# Antibody substitutions against a DUF4406 domain-containing protein

An isoleucine on a helix of the target, a DUF4406 domain-containing protein, lay against three heavy-chain side chains of the starting antibody Fv. Beside it sat a methionine, and several lysines bordered this hydrophobic patch. The structures and binding effects described here, however plausible, were computed and not measured.

Target sequence: MFNKKLVYVCSPVKGDIEENITRAKEYCKTVLIMGYIPIAPHVTFNGILNDKVQQERETALALGLELVKHCDEVWVFGNVISEGMQGEIELAKQIGIPVKTVLHTGGTEEAEQNNN

Starting Fv: VH: EVQLQQSGPELVQPGASVKISCKTSGYTFLAEPTHWVKQSHGKSLEWIGGILPGLDVASYKQSFKDKATLTVDKSSSTAYMELNSLTSEDSAVYYCATQQFQYWGQGTLVTVSA VL: DILLTQSPAILSVSPGERVSFSCRASQSVSNELHWFQQRINGSPRLLIEYATKLASGIPSRFSGSGSGTDFTLTINSVESEDIADYYCQQLNSFPPTFGSGTKLEIK

Co-folded model of the target and the binder:
């Protein structure tokens, strides 16, 4: 039976928000190529919840944690783990959702180079 | 019934290019990645890359990023892989696969004459 | 890239014997380890997914075990149709990688 898992994309949003959203979209493409469905809350909430407004950032983080509970796996992207990411990882471990670290997204970089 | 039918064997000269087709049926082509895998004689299987036809976006293993180009024709549910600048090291059987490698094409033998 | 090392390279057994194939990953792949059979002139055929789950249409004499870095494929009673090469594959980390393979021969 084909299993099309929901994968929570755990990646940074704070800092350079535009760059981090662009990276999150590339991470989503990696999840898609592996045959799964990506859930990326900072892509989803972009333009809806402003990460520079404290209450809206806290709301986005809380909603992200709720989304983790509905995903089959959490995939951690990037080499720096932010406070928000740590919370998502710890929740996943607490409730028994597999957590995978993806330190290299070579497929994403290869696709970008191919576009040249 | 899911089927992947690949184009036939290719005998090519060094430096040339080849384009292999993988015609699919029996599933939602746009929603499933198509993967490409190389198998050199006496060696293991090596993932080349994958493409999600609905997005027309490909990902590649680093060693193949300058060797392979993946494309699709959505109207015919056909995936393609083009290999460029062929050398004897490119001689292999090439497979397409889908649904997390559950279904495979029959393979396409590419022979690069020395 | 995650290296999958299969041992031995060749297994030679008599019909009816129990045989086990080993696959070791260079780092943990959790349960994202899958097994394939490839008969001569054939395409790879999925046998076991997620280390232990028998794929559709695969005889029950096949089973898989392990997690993390060490995995085993077992054929409880080998039949002549089982003559093939066997490969493990990990999908835990990008890019997907395959093991070196083990050839099953019948004495």
């Amino acid at each position: 039976m084909f299993n099309k898992k929901l994968v929570y994309v755990c990646s940074p949003v704070k800092g350079d928000i535009e760059e981090n959203i662009t990276r999150a979209k590339e991470y989503c493409k990696t999840v898609l190529i592996m045959g799964y469905i990506p859930i990326a809350p900072h892509v989803t909430f972009n333009g809806i919840l402003n990460d520079k407004v404290q209450q809206e950032r806290e709301t986005a983080l809380a909603l992200g944690l709720e989304l983790v509970k509905h995903c089959d796996e959490v995939w951690v992207f990037g080499n720096v783990i932010s406070e928000g990411m740590q919370g998502e990882i710890e929740l996943a471990k607490q409730i028994g959702i597999p957590v995978k670290t993806v330190l290299h997204t070579g497929g994403t970089e290869e696709a970008e180079q191919n576009n040249n | 019934e899911v089927q992947l039918q690949q184009s036939g064997p290719e005998l090519v000269q060094p430096g040339a290019s080849v384009k292999i087709s993988c015609k699919t049926s029996g599933y939602t082509f746009l929603a499933e990645p198509t993967h490409w895998v190389k198998q050199s004689h006496g060696k293991s299987l090596e993932w080349i890359g994958g493409i999600l036809p609905g997005l027309d976006v490909a990902s590649y293993k680093q060693s193949f990023k300058d060797k392979a180009t993946l494309t699709v024709d959505k109207s015919s549910s056909t995936a393609y892989m083009e290999l460029n600048s062929l050398t004897s090291e490119d001689s292999a059987v090439y497979y397409c696969a889908t649904q997390q490698f559950q279904y495979w094409g029959q393979g396409t033998l590419v022979t690069v004459s020395a | 890239d995650i290296l999958l090392t299969q041992s031995p390279a060749i297994l030679s057994v008599s019909p009816g014997e129990r045989v086990s194939f080993s696959c070791r990953a260079s780092q943990s792949v959790s349960n994202e380890l899958h097994w394939f059979q490839q008969r001569i002139n054939g395409s790879p055929r999925l046998l076991i997914e997620y280390a232990t789950k028998l794929a559709s249409g695969i005889p029950s004499r096949f089973s898989g075990s392990g997690s993390g870095t060490d995995f085993t494929l077992t054929i409880n009673s080998v039949e002549s149709e089982d003559i093939a090469d066997y490969y493990c594959q990990q999908l835990n980390s990008f890019p997907p990688t395959f093991g070196s393979g083990t050839k099953l021969e019948i004495k």

Numbering runs sequentially along each chain and follows no antibody scheme. At the start, heavy-chain Pro33, His35 and Ser59 met target Ile33, while light-chain Leu91 and Pro96 covered target Met34.

## 1. Light-chain E32R + P96V

The binder with E32R + P96V was predicted to be a far weaker hit than the starting design. In CDR-L1, Glu32 had formed salt bridges with target Lys5 and Lys100, and in CDR-L3, Pro96 had rested on target Met34. Arginine may have been repelled by the lysines, but the mutant gave no reliable pose to inspect.

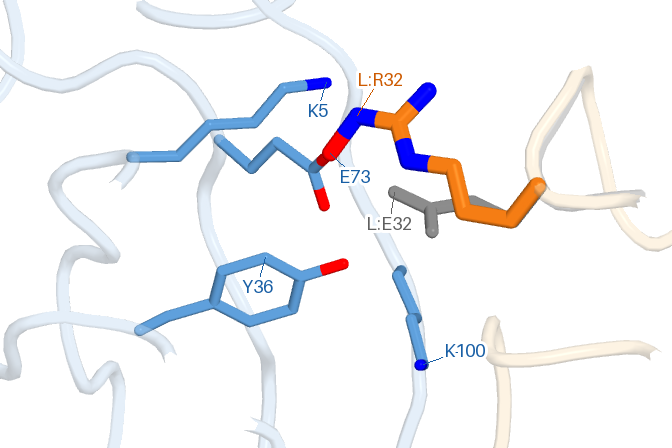
Light-chain E32R with target Lys5, Tyr36, Glu73 and Lys100, showing the old side chain in gray, the new in orange and the target residues in blue. Dashes in these pictures mark polar contacts in a single prediction; the description keeps to bonds found in a majority of the models.

## 2. Heavy-chain G50F + light-chain L91M

Our model estimated that G50F + L91M greatly diminished binding. Heavy-chain Gly50, in CDR-H2, had grazed target Ile33, and light-chain Leu91, in CDR-L3, had lain against target Met34. The mutant could not be placed with confidence. One possible cause was a lack of room for a phenyl ring where glycine had been.

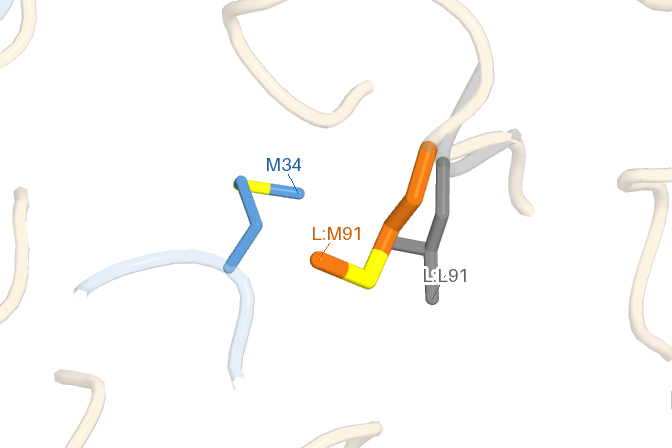
Light-chain L91M beside target Met34, overlaid on the earlier design's pose.

## 3. Heavy-chain P33L + G50S + S59D

Carrying P33L + G50S + S59D, the modelled complex appeared far less stable than the running best. All three original residues, in CDR-H1 and CDR-H2, had bordered target Ile33. Extra bulk and a new charge plausibly suited that nonpolar side chain poorly, though no dependable structure emerged to show it.

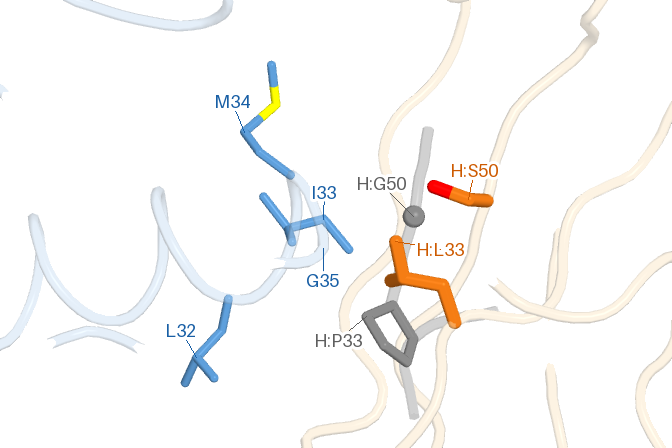
Heavy-chain P33L and G50S with target Leu32, Ile33, Met34 and Gly35.

## 4. Heavy-chain E32D + Q100L

On a quick computational pass, E32D + Q100L seemed binding-neutral. Asp32 preserved the CDR-H1 salt bridge to target Lys4. In CDR-H3, Leu100 still touched target Phe2 and Tyr36 but lacked glutamine's hydrogen bonds to Tyr36 and the Met34 backbone. The pose shifted, and light-chain Asn92 slipped off target Lys100. Nonpolar packing may have offset these losses. The starting design remained the running best.

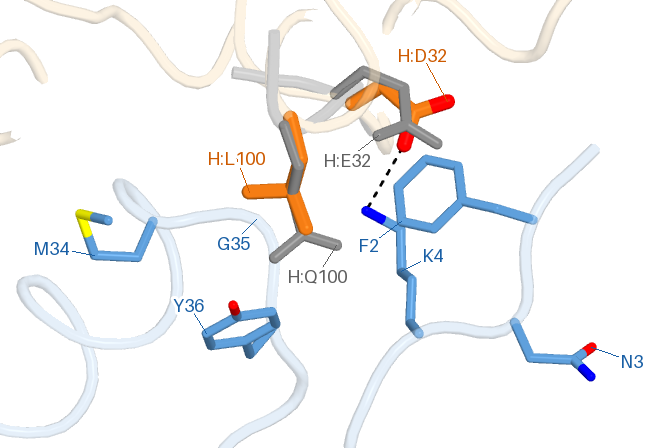
Heavy-chain Q100L and E32D with target Phe2, Lys4, Met34 and Tyr36.

## 5. Heavy-chain S59F + light-chain L91I + S93N

For the S59F + L91I + S93N mutant, predicted binding was stronger than that of the running best. Heavy-chain Ser59 had reached only target Ile33, whereas phenylalanine also covered Lys29 and Thr30 on the same helix. Light-chain Ile91 loosened its hold on target Met34, and light-chain Asn93 newly brushed target Met34, Lys100 and Thr101. Broader coverage of the helix was a likely benefit, although neighboring contacts also changed. All three substitutions were carried forward.

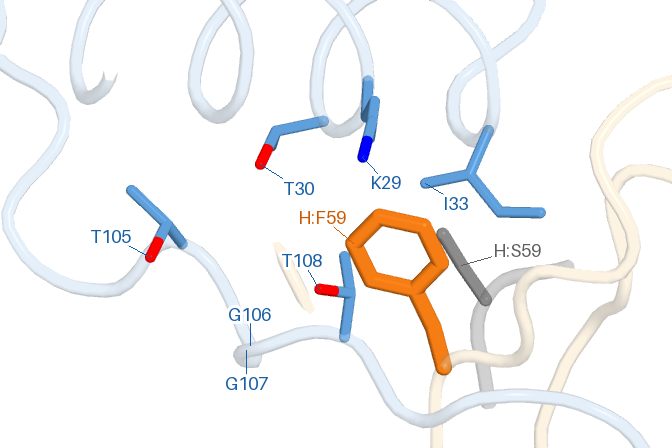
Heavy-chain S59F with target Lys29, Thr30, Ile33 and Thr105 through Thr108.

## 6. Heavy-chain P33Y + L52Y

With P33Y + L52Y, the binder was computed to be a far weaker hit than the running best. Pro33 had sat against target Ile33, and Leu52 against target Lys29, Leu32 and Ile33. No trustworthy pose was found. Two tyrosines may have been too large for loops lying so close to the helix.

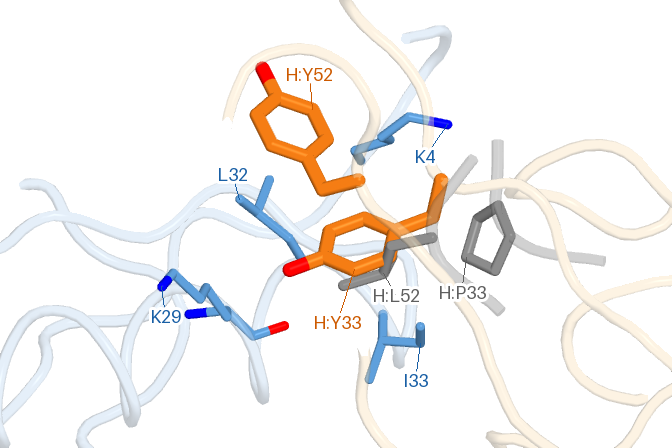
Heavy-chain P33Y and L52Y with target Lys4, Lys29, Leu32 and Ile33.

## 7. Heavy-chain F59L + light-chain N92Y

Our model estimated that F59L + N92Y greatly boosted binding. Heavy-chain Leu59 held target Lys29, Thr30 and Ile33 and added Gly106. Light-chain Tyr92 kept its backbone hydrogen bond to target Lys100 and replaced asparagine's side-chain bond with packing, as a ring can do along a lysine's hydrocarbon stem.

The pose shifted, bringing heavy-chain Trp47 and Val57 onto target Ile33 as heavy-chain Leu52 left it. A better seat around the helix could explain the gain, but neither substitution was tested alone. Both entered the running best.

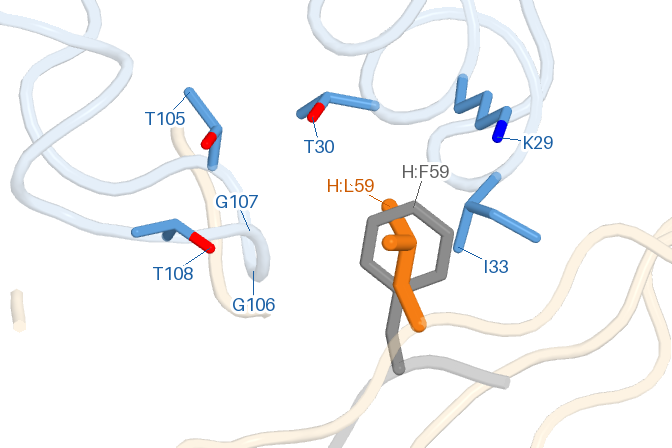
Heavy-chain F59L with target Lys29, Thr30, Ile33 and Gly106.

## 8. Light-chain E32M + Y50Q

Carrying E32M + Y50Q, the predicted complex appeared much less stable than the running best. Met32 gave up the salt bridge to target Lys100 and only skimmed target Tyr36 and Glu73. Position 50, in CDR-L2, made marginal contact before and after. The salt bridge was probably worth more than any relief from the nearby negative charge of target Glu73.

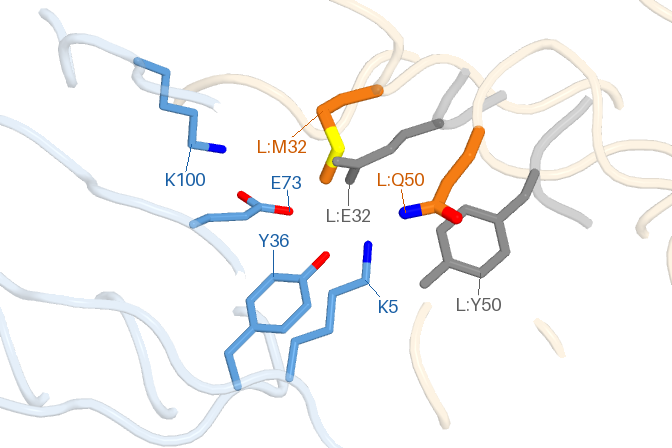
Light-chain E32M and Y50Q with target Lys5, Tyr36, Glu73 and Lys100.

## 9. Heavy-chain T28N + L59S

In the prediction, T28N + L59S seemed to hurt binding. Neither threonine nor asparagine at position 28 made lasting contact with the target. Serine at 59 kept target Ile33 but lost Lys29, Thr30 and Gly106, which suggested that the short polar side chain covered too little surface.

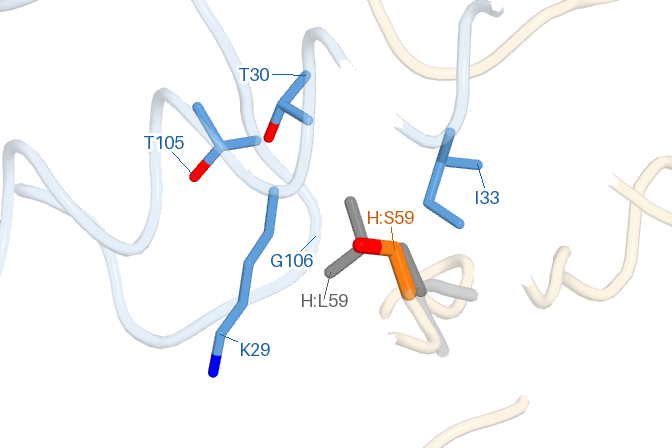
Heavy-chain L59S with target Lys29, Thr30, Ile33, Thr105 and Gly106.

## 10. Light-chain E32K + P96L

The E32K + P96L mutant was assessed next, and its computed binding was far weaker than that of the running best. Lys32 exchanged the salt bridge with target Lys100 for one with target Glu73, while placing positive charge near target Lys5. Leu96 still met target Met34. The pose moved, separating heavy-chain Trp47 and Val57 from target Ile33, and heavy-chain Leu59 from target Thr30. The new ion pair apparently could not repay that disruption.

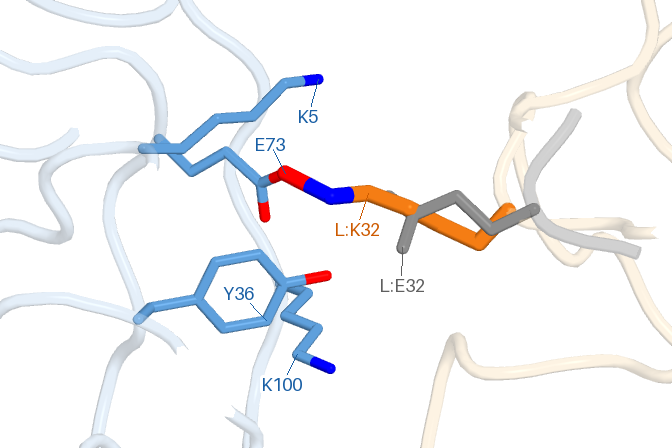
Light-chain E32K with target Lys5, Tyr36, Glu73 and Lys100.

## 11. Heavy-chain A31Y + light-chain Y50R

The binder with A31Y + Y50R was predicted to be a stronger hit than the running best. Heavy-chain Tyr31, in CDR-H1, retained its backbone hydrogen bond to target Lys4 and added packing against target Phe2. Light-chain Arg50 hydrogen-bonded to target Tyr36, despite the like charge of target Lys5 nearby. Heavy-chain Leu55 also reached target Leu32, while heavy-chain Gln100 lost its packing on target Tyr36. The aromatic contact, the hydrogen bond or both may have helped, and the pair was carried forward.

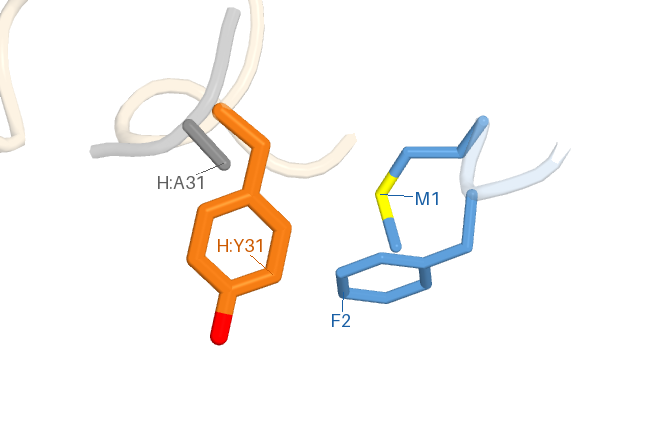
Heavy-chain A31Y with target Met1 and Phe2.

## 12. Heavy-chain Y31H + L59Y

Our model estimated that Y31H + L59Y sharply diminished binding. His31 lost both the contact with target Phe2 and the hydrogen bond to target Lys4. Tyr59 kept target Ile33 and Gly106 but left Lys29 and Thr30. Heavy-chain Lys65, in the framework, also lost its hydrogen bonds to the backbone of target Gly106 and Gly107, so the cost seemed to be spread across the interface.

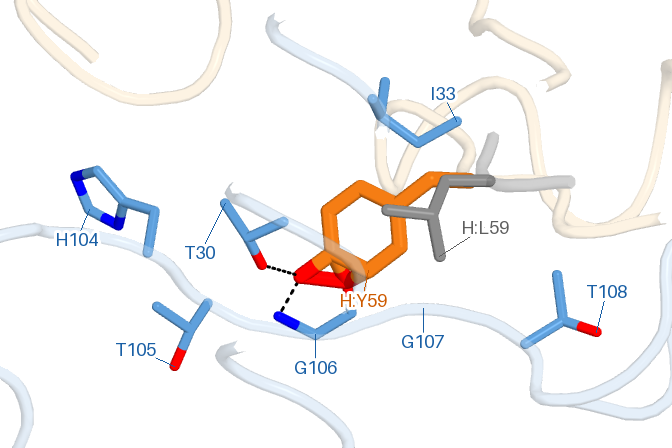
Heavy-chain L59Y with target Thr30, Ile33 and His104 through Thr108.

## 13. Heavy-chain L59A + light-chain F94N

With L59A + F94N, the modelled complex appeared less stable than the running best. Heavy-chain Ala59 reached only target Ile33. Light-chain Phe94 had spanned target Thr30, Met34, His104, Thr105 and Gly106, of which asparagine kept just Thr30, and the pose shifted. Both replacements were presumably too small to bridge the target's helix and adjacent loop.

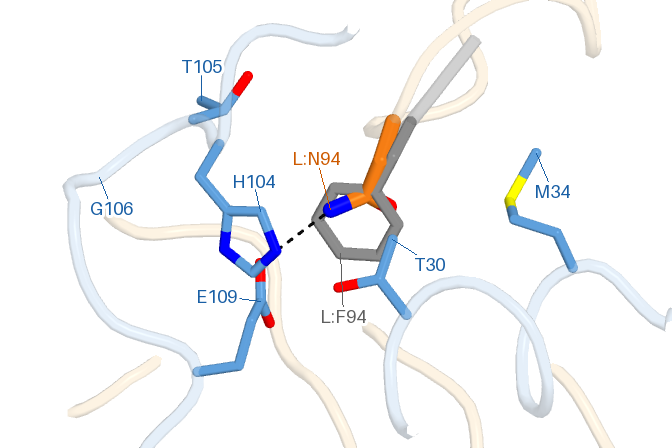
Light-chain F94N with target Thr30, Met34 and His104 through Gly106.

## 14. Light-chain F94Y + P96A

A quick computational pass suggested that F94Y + P96A hurt binding. Tyr94 held target Thr30 and His104 but lost Met34, Thr105 and Gly106, while Ala96 no longer reached target Met34. Several heavy-chain contacts lapsed too. Uncovering the methionine was a plausible cause, and the added hydroxyl may have kept the ring from settling as before.

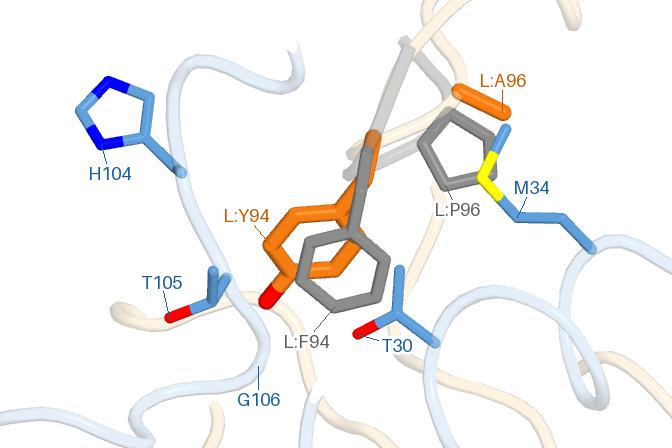
Light-chain F94Y and P96A with target Thr30, Met34 and His104 through Gly106.

## 15. Heavy-chain Y31R + G50S

For the Y31R + G50S mutant, expected binding was far weaker than that of the running best. Arg31 kept the backbone hydrogen bond to target Lys4 but lost target Phe2. Ser50 now pressed against target Ile33, while heavy-chain His35 and Trp47 came away from it. Even a small side chain at 50 may have displaced its neighbors, gaining one contact at the expense of others.

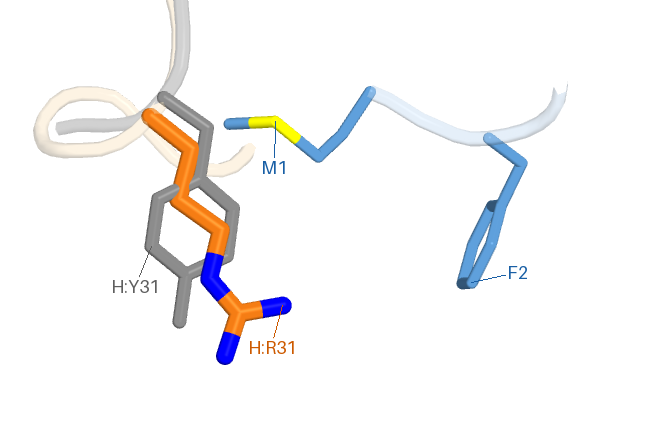
Heavy-chain Y31R with target Met1 and Phe2.

## 16. Light-chain R50L + F94Q

The binder with R50L + F94Q was modelled as a weaker hit than the running best. Leu50 lost the hydrogen bond to target Tyr36 and found no steady partner. Gln94 retained target Thr30 and Met34 but released the loop from His104 to Gly106. New heavy-chain packing on target Gly35 and Tyr36 apparently did not make up the difference.

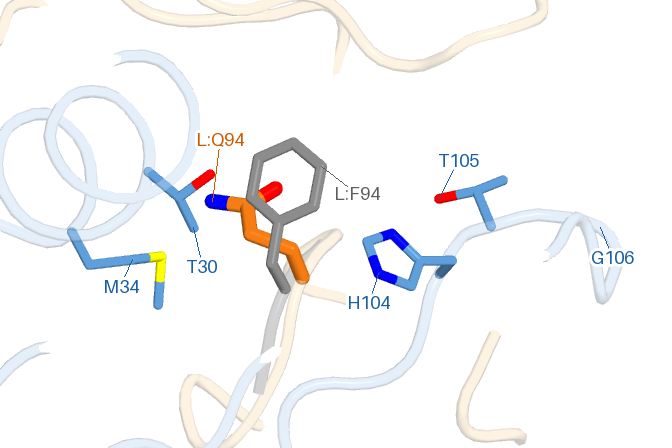
Light-chain F94Q with target Thr30, Met34 and His104 through Gly106.

## 17. Heavy-chain E32Y + L59Y

Our model estimated that E32Y + L59Y greatly diminished binding. Tyr32 lay against target Lys4, which glutamate had by then only grazed. Tyr59 lost target Thr30 but gained Thr105 and a hydrogen bond to target Glu26. Heavy-chain Leu55 and Val57 left target Leu32 and Ile33, respectively, while other packing formed. These mixed changes did not explain so large a drop.

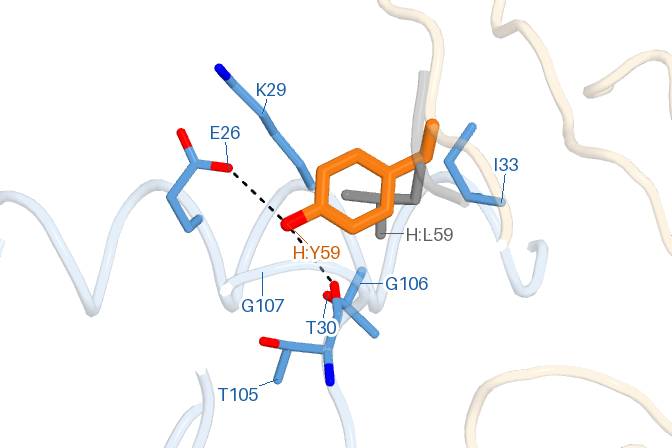
Heavy-chain L59Y with target Glu26, Lys29, Thr30, Ile33, Thr105 and Gly106.

## 18. Heavy-chain G50M + V57E

Carrying G50M + V57E, the computed complex appeared far less stable than the running best. Gly50 had lain at the edge of target Ile33, and Val57 had covered target Lys29 and Ile33. The mutant's pose was uncertain, so crowding by methionine and a carboxylate against the isoleucine remained only possible explanations.

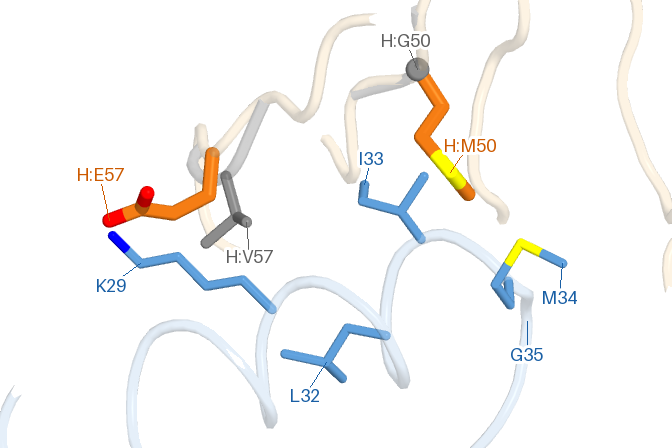
Heavy-chain V57E and G50M, overlaid on the earlier design's pose, with target Lys29 and Leu32 through Gly35.

## The overall best and what this target wants

Mutant 11 was the overall best, with a confidently modelled interface and far better predicted binding than the start. It carried heavy-chain A31Y + S59L and light-chain Y50R + L91I + N92Y + S93N.

Final Fv: VH: EVQLQQSGPELVQPGASVKISCKTSGYTFLYEPTHWVKQSHGKSLEWIGGILPGLDVALYKQSFKDKATLTVDKSSSTAYMELNSLTSEDSAVYYCATQQFQYWGQGTLVTVSA VL: DILLTQSPAILSVSPGERVSFSCRASQSVSNELHWFQQRINGSPRLLIERATKLASGIPSRFSGSGSGTDFTLTINSVESEDIADYYCQQIYNFPPTFGSGTKLEIK

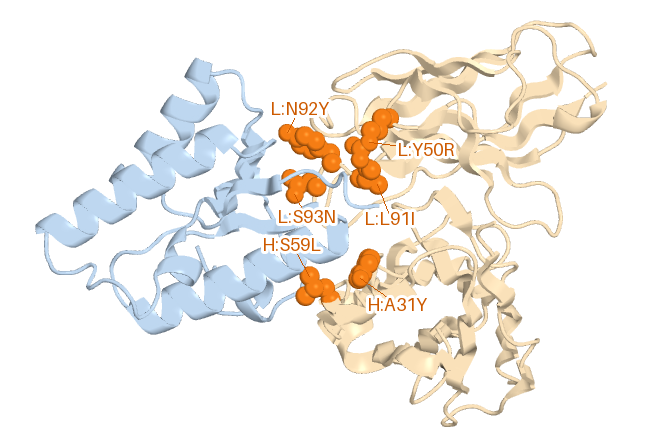
The whole final complex, with the target in pale blue, the binder in pale orange and side chains that differ from the start as orange spheres.

The predictions favored a close, largely nonpolar fit around the target helix. Heavy-chain Pro33, His35, Trp47, Val57 and Leu59 enclosed target Ile33, with glycine at heavy-chain 50 apparently leaving them room, and light-chain Phe94 and Pro96 covered target Met34. Leucine at heavy-chain 59 and phenylalanine at light-chain 94 each reached from that helix to the target's Gly106 loop.

Around this core, the favored designs had aromatic rings at heavy-chain 31 and light-chain 92, facing target Phe2 and Lys100. They also had an acid at light-chain 32 for target Lys100 and a long hydrogen-bond donor at light-chain 50 for target Tyr36. Because substitutions always came in groups, each positional preference was an inference.

The predictions disfavored mutants that added a side chain at heavy-chain 50, enlarged heavy-chain 33, put an acid beside target Ile33, or placed a small residue or tyrosine at heavy-chain 59. They also disfavored every mutant that replaced light-chain Glu32, Phe94 or Pro96.